The target is an FCD domain-containing protein from Nocardia, possibly just one domain of it. Its site is mostly helical and mixes hydrophobic side chains with polar and charged ones.

Target sequence: MTWTELHHRTEIVHTVLARAAIDPNDPALFAGIAELDTLFGGVDGLLRALANRWDNHLRVKLELAEIDGRTPLEAYLELAAEQPALRGLLDAHPAIGQTTRERALAR

Starting binder, a nanobody (VHH): EVQLVESGGGLVQPGGSLRLSCAASGGSFRFNIMGWFRQAPGKEREFVAAIDWFIDGTAYADSVKGRFTISADNSKNTAYLQMNSLKPEDTAVYYCAKDVGPGRVDWGQGTLVTVSS

Backbone model:
Amino acid sequence: MTWTELHHRTEIVHTVLARAAIDPNDPALFAGIAELDTLFGGVDGLLRALANRWDNHLRVKLELAEIDGRTPLEAYLELAAEQPALRGLLDAHPAIGQTTRERALAR
Amino acid sequence: EVQLVESGGGLVQPGGSLRLSCAASGGSFRFNIMGWFRQAPGKEREFVAAIDWFIDGTAYADSVKGRFTISADNSKNTAYLQMNSLKPEDTAVYYCAKDVGPGRVDWGQGTLVTVSS
């Protein structure tokens, strides 16, 4: 991947998360984004990357919660409050954005 | 303003290895790219490697591909550049950089890497 491509990936993520902060169910959420197919493998590829980002961050929060005597639900709610646009986006697209840890907590 | 502190530079023989570190403080890392540029005497500063903090992605200059590896430790707000198979032409001041948007880059002070017999 080139330097220019890395920048374009970051700008795509910023654009989508900014739209999701307004309305994660916006039918134009992914519209008009050049190079989305090339840089992420389409909408599904972008959602997998964002879900992976969420899962990695949640894993760290859960490890800290165990050390601090906090519940897994408290760790989840802390992360959701810190990154509401990412959580809202992943909630609106549950087929790819839901992790094994989140499924366990949602029960 | 983001503060960037590089370390790990030094003198090494050709074929040797060094690991550069860049610790960042005082800023947001949610949508930022961090990386290294280098400048040899009498040359323009050139891109070396970069990593996206938020969504995984790496970029390398062709001249360092396969020899250099960039990584990050988000728990320490630190990016690393592992430099292997060093050559005399890798001799330069290496600058840590944080790209905070189009046309905006915060720079570290630089660390000297010298590859010589």

Numbering is sequential along each chain, rather than by an antibody scheme. All structures and outcomes here are computed, and none has been tested experimentally. Each step mutates the binder and compares it with the working design, the best so far.

## Step 1: Position 58

Q: T58 in CDR2 only grazes the target's M1 and L6. Does T58A qualify as an improvement?

A: It doesn't; predicted binding goes down, and the working design stands. The variant has no reliable pose, and such slight contacts don't explain the loss.

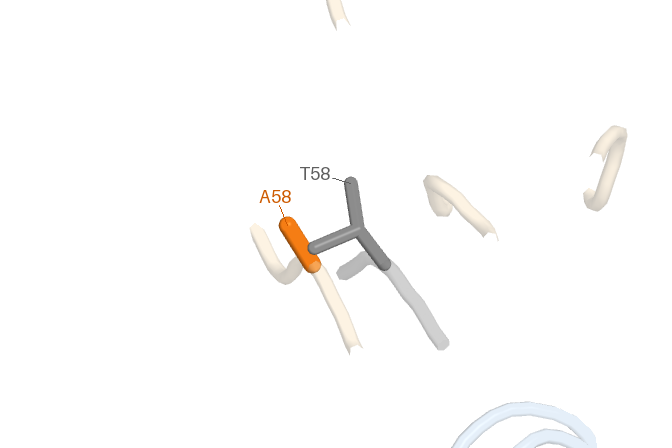
T58A, with the old side chain gray and the new one orange; target residues, blue in these close-ups, are too distant to appear. These views use one predicted model apiece and draw its polar contacts as dashes; the text follows the consensus of the predictions, so the two can differ.

## Step 2: CDR1 and CDR2

Q: F31 touches the target's V13 and L17, and I33 its W3, L6, H7 and T10. T58 grazes its M1 and L6, while A59 meets both and T2. What happens with F31D, I33P, T58S and A59D?

A: Predicted binding falls, so none is kept. The pose is uncertain, but placing aspartates against hydrophobic surface may be costly.

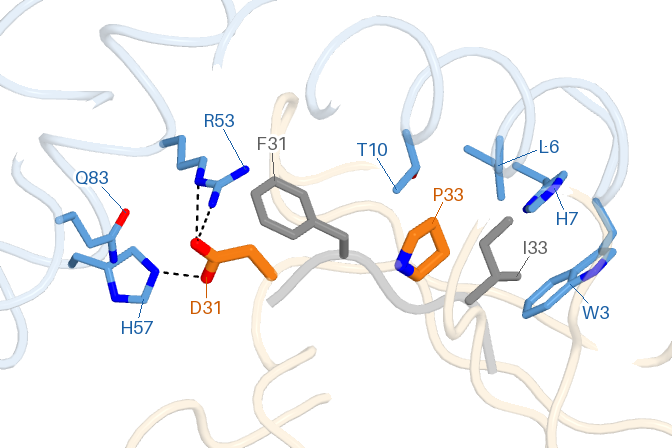
I33P and F31D, with target W3, L6, H7 and T10.

## Step 3: Mostly CDR3

Q: W53 brushes the target's R53, and P102 its E11. D99 touches its W3 and hydrogen-bonds to its H7; R104 has no lasting contact. Are W53F, D99N, P102N and R104W bad news?

A: No, the prediction is good news, and all four enter the working design. W104 now rests against target W3, plausibly a useful aromatic pairing, though its share cannot be separated. N99 keeps the W3 contact without the hydrogen bond, F53 remains peripheral, and N102 makes no regular contact.

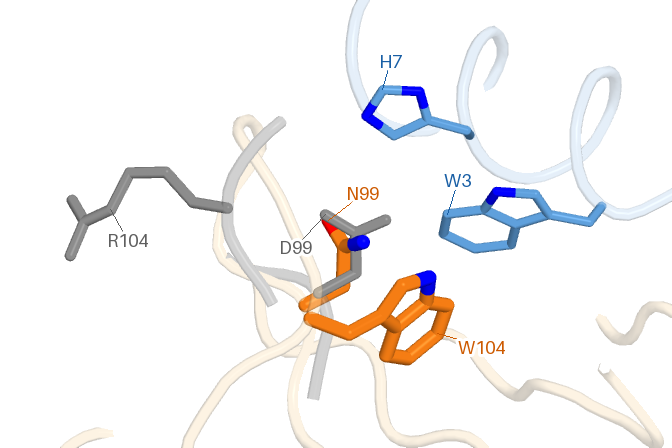
D99N and R104W, with target W3 and H7.

## Step 4: Around the target's N-terminus

Q: F31 touches the target's L17, and D52 hydrogen-bonds to its T10. G57 skims its M1 and L6, while A59 meets both and T2. Could F31H, D52R, G57F and A59V tighten the hold?

A: No, the modelled hold is far looser, and the set is dropped. No dependable pose emerges. Larger side chains may crowd the site, and R52 would bring positive charge near target R9.

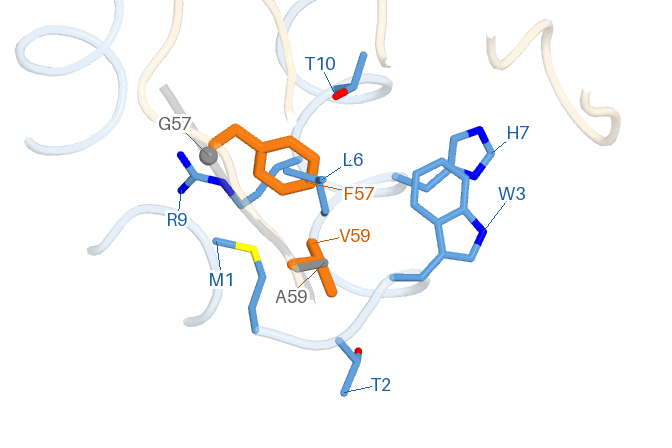
A59V and G57F laid onto the earlier design's pose, with target M1, T2, L6 and R9.

## Step 5: Positions 55, 57, 58 and 103

Q: I55 touches the target's V13, A49 and L50. G57 and T58 skim its M1 and L6, and G103 has no regular partner. Does binding go down after I55L, G57E, T58A and G103T?

A: No, it is predicted to rise, and all four are kept. E57 meets target M1 and forms a salt bridge with R9. L55 retains target V13 and makes a backbone hydrogen bond to R53. A58 and T103 contribute little contact. The charge pairing is a plausible, unisolated cause; T58A, unfavorable alone earlier, may simply be tolerated here.

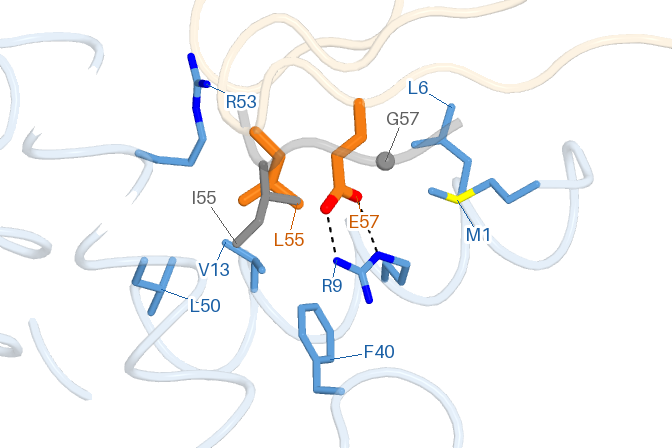
I55L and G57E, with target M1, R9, V13 and R53.

## Step 6: Positions 52 and 58

Q: D52 touches and hydrogen-bonds to the target's T10, while A58 grazes its M1 and L6. Do D52T and A58Q earn a place?

A: They don't; computed binding drops. T52 touches target L6 instead, and Q58 stays marginal. Losing the T10 bond is a likely cost, as threonine is a weaker acceptor than aspartate.

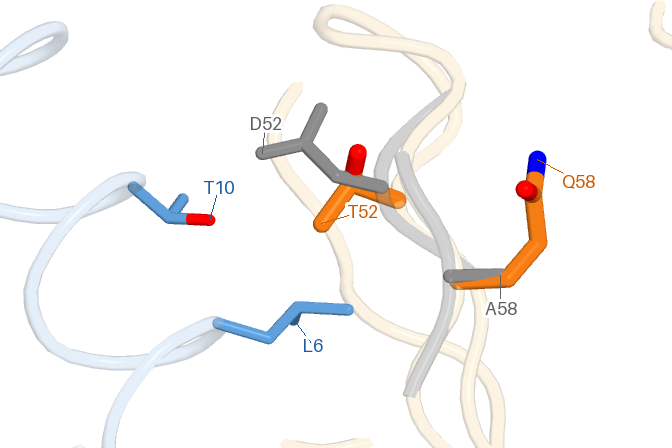
D52T and A58Q, with target L6 and T10.

## Step 7: Within CDR1

Q: Neither F29 nor M34 consistently touches the target. What happens with F29L and M34I?

A: Predicted binding goes up, and both join the working design. Neither new residue engages the target, although F54 gains target H57, and D52 loses its packing against T10. The contacts offer no clear explanation; the loops may settle differently.

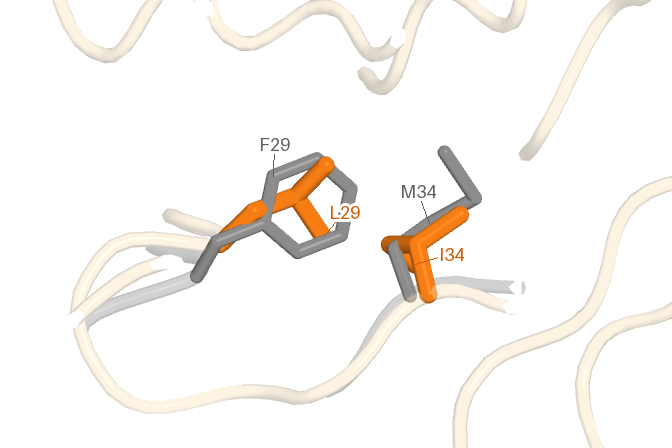
F29L and M34I, with no target residue near enough to draw.

## Step 8: Mostly CDR2

Q: I51 brushes the target's L6. F54 contacts its V13, L17, H57 and L86, with a backbone hydrogen bond to H57. L55 meets its V13 and bonds to R53 through the backbone; N99 touches its W3. Are I51L, F54V, L55K and N99G bad news?

A: Yes, very bad news for predicted binding, and all are discarded. The pose is unresolved. Valine probably cannot cover the surface phenylalanine does, and lysine may be repelled by nearby target arginines.

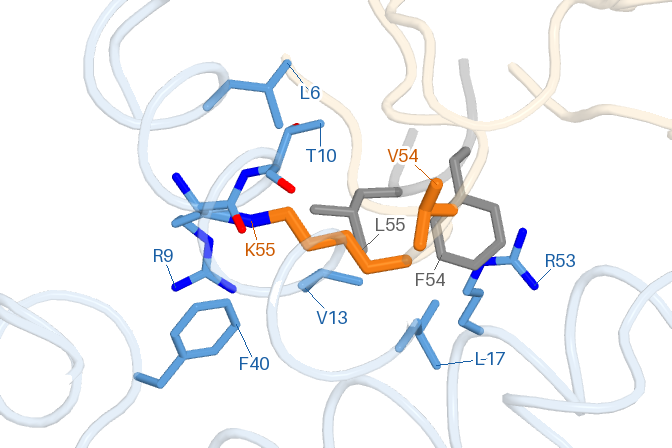
F54V and L55K, with target R9, V13, L17 and R53.

## Step 9: Position 99

Q: N99 lies against the target's W3. Could N99R give a tighter hold?

A: No, the modelled hold stays similar, so N99 remains. R99 still touches W3. F31 gains a backbone hydrogen bond to target H14 and I33 regains L6, while Y60 loses a backbone bond to M1. These shifts may cancel.

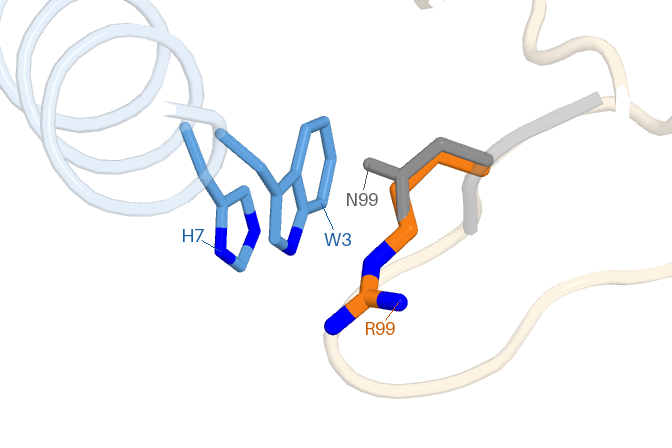
N99R, with target W3 and H7.

## Step 10: Positions 50 and 58

Q: A50 sits against the target's W3, and A58 skims its M1 and L6. Does binding go down after A50I and A58S?

A: Yes, steeply in the prediction, and neither is kept. No trustworthy pose results. Isoleucine may be too bulky beside the tryptophan, though A58S could share the blame.

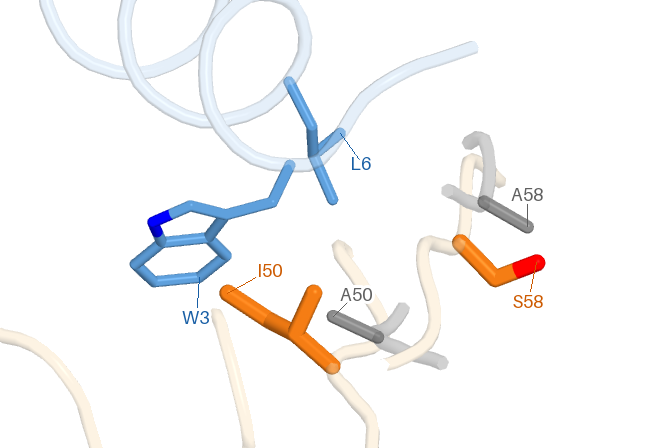
A50I and A58S, with target W3 and L6.

## Step 11: Position 59

Q: A59 touches the target's M1, T2 and L6. Does A59T qualify as an improvement?

A: It qualifies; predicted binding rises, and T59 is carried forward. It hydrogen-bonds to the backbone of target M1 and W3 and nestles against T2, W3 and L6. Its hydroxyl probably satisfies exposed backbone groups, which the similarly sized valine of step 4 cannot do. Elsewhere, I33 gains target L6 and H7, while F47 loses W3.

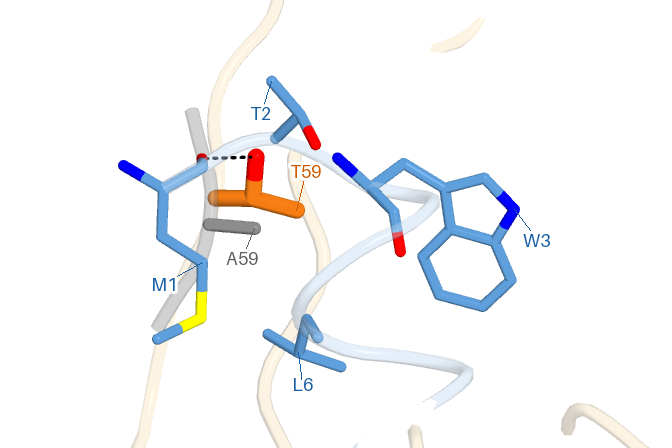
A59T, with target M1, T2, W3 and L6.

## Step 12: Position 99 again

Q: N99 now touches the target's W3 and hydrogen-bonds to its H7. What happens with N99L?

A: Predicted binding falls sharply, so N99 stays. L99 touches both residues but cannot hydrogen-bond through its side chain. I33 also loses target W3, and R30 loses its salt bridge to E82. Since arginine was tolerated earlier, the position seems to prefer polarity rather than asparagine specifically.

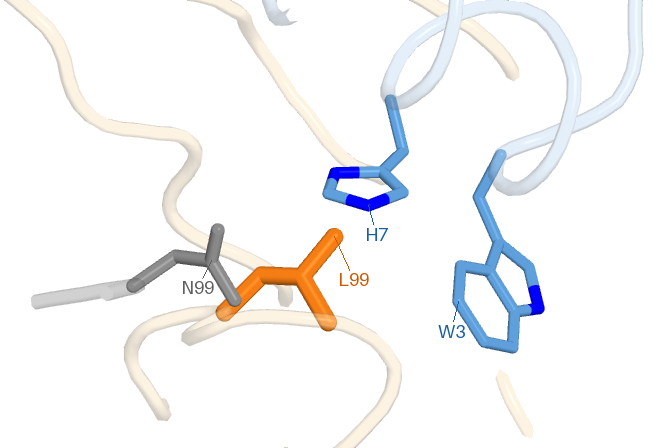
N99L, with target W3 and H7.

## Step 13: CDR1 and CDR3

Q: R30 forms a salt bridge with the target's E82 and touches its Q83. I33 contacts its W3, L6, H7 and T10. N99 meets its W3 and bonds to H7, which N102 brushes. Are R30Y, I33Y, N99V and N102H bad news?

A: Yes, predicted binding is far weaker, and the working design stands. The pose is unclear, but Y30 cannot make the salt bridge, V99 is nonpolar, and Y33 may crowd the helix.

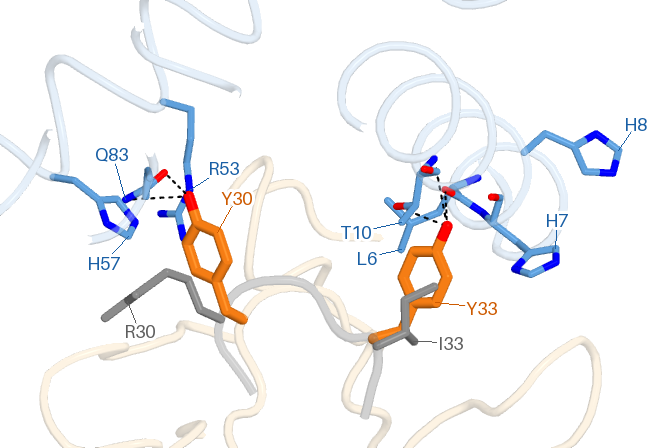
I33Y and R30Y, with target L6, H7, T10 and Q83.

## Step 14: All three loops

Q: R30 engages the target's E82 and Q83. F54 contacts its V13, L50, R53, H57 and L86, with a backbone bond to R53. L55 touches its R9 and V13, and G101's backbone bonds to its H7. Could R30G, F54N, L55I and G101Q tighten the hold?

A: No, the computed hold is much looser, and none is kept. With no credible pose, the cause is uncertain; removing both a charge pair and a broadly contacting ring could account for it.

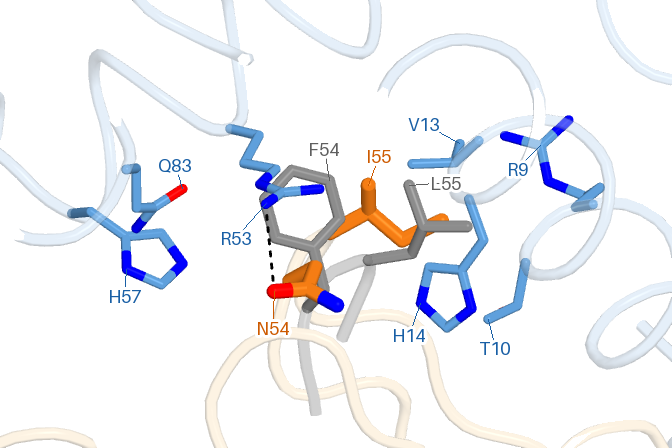
F54N and L55I, with target R9, V13, R53 and H57.

## Step 15: Positions 30, 31, 56 and 99

Q: R30 pairs with the target's E82 and touches its Q83. F31 meets its L17 and Q83, with a backbone bond to H14. D56 grazes its R53, and N99 engages its W3 and H7. Does binding go down after R30S, F31N, D56E and N99L?

A: Yes, the predicted drop is large, and the set is dropped. E56 gains a salt bridge to target R53, but S30 disengages, N31 keeps only the backbone bond, and F54 loses target L50, H57 and L86. L99 again touches W3 and H7 without bonding and, judging by step 12, could explain much of the loss.

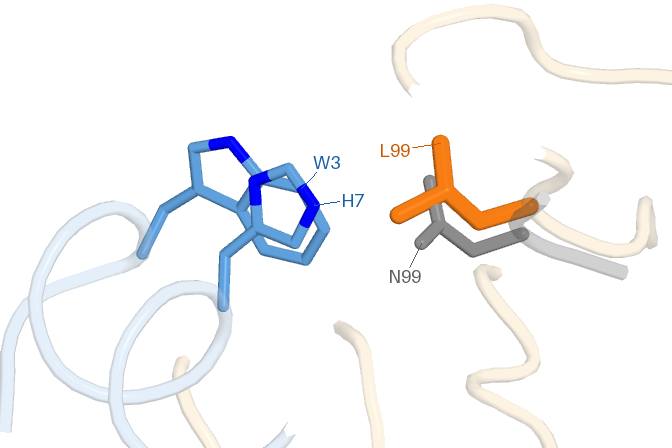
N99L, with target W3 and H7.

## Step 16: CDR2 and CDR3

Q: L55 touches the target's R9 and V13. T59 bonds to the backbone of its M1 and W3 and touches T2, W3 and L6. N99 engages its W3 and H7, and W104 its W3. Do L55I, T59A, N99E and W104F earn a place?

A: They don't; predicted binding falls a long way. I55 makes only glancing contact, and A59 keeps the packing without the hydrogen bonds. E99 bonds to target H7 but loses W3, which F104 still touches. Undoing step 11 probably contributes.

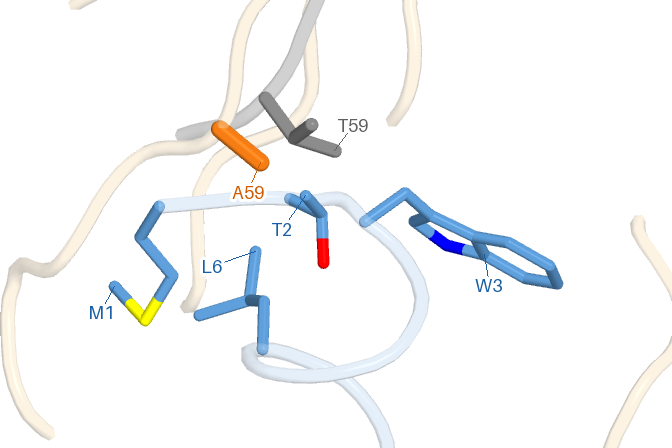
T59A, with target M1, T2, W3 and L6.

## What the target wants

The best design comes from step 11 and retains the mutations of steps 3, 5 and 7. It is predicted to bind far better than the start, with a confidently modelled interface.

Final sequence: EVQLVESGGGLVQPGGSLRLSCAASGGSLRFNIIGWFRQAPGKEREFVAAIDFFLDEATYADSVKGRFTISADNSKNTAYLQMNSLKPEDTAVYYCAKNVGNTWVDWGQGTLVTVSS

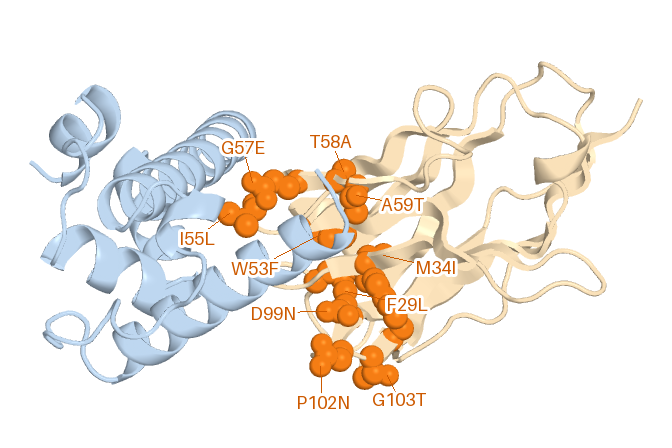
The final complex, with the target pale blue, the binder pale orange and side chains that differ from the start as orange spheres.

The predictions favor surrounding target W3 with binder I33, a small A50, a polar N99 and an aromatic W104. Beside them, threonine at 59 bonds to the target's N-terminal backbone, the only gain isolated to one mutation.

The favored design also covers the hydrophobic surface around target V13, L17, L50 and L86 with binder F31, F54 and L55. Its polar anchors are binder R30 to target E82, E57 to R9, D52 to T10, and N99 and the G101 backbone to H7.

The predictions argue against leucine at 99 and, less certainly because those mutations came in groups, against bulk at 33 or 50, smaller or polar replacements at 31 and 54, and loss of the charges at 30 and 52.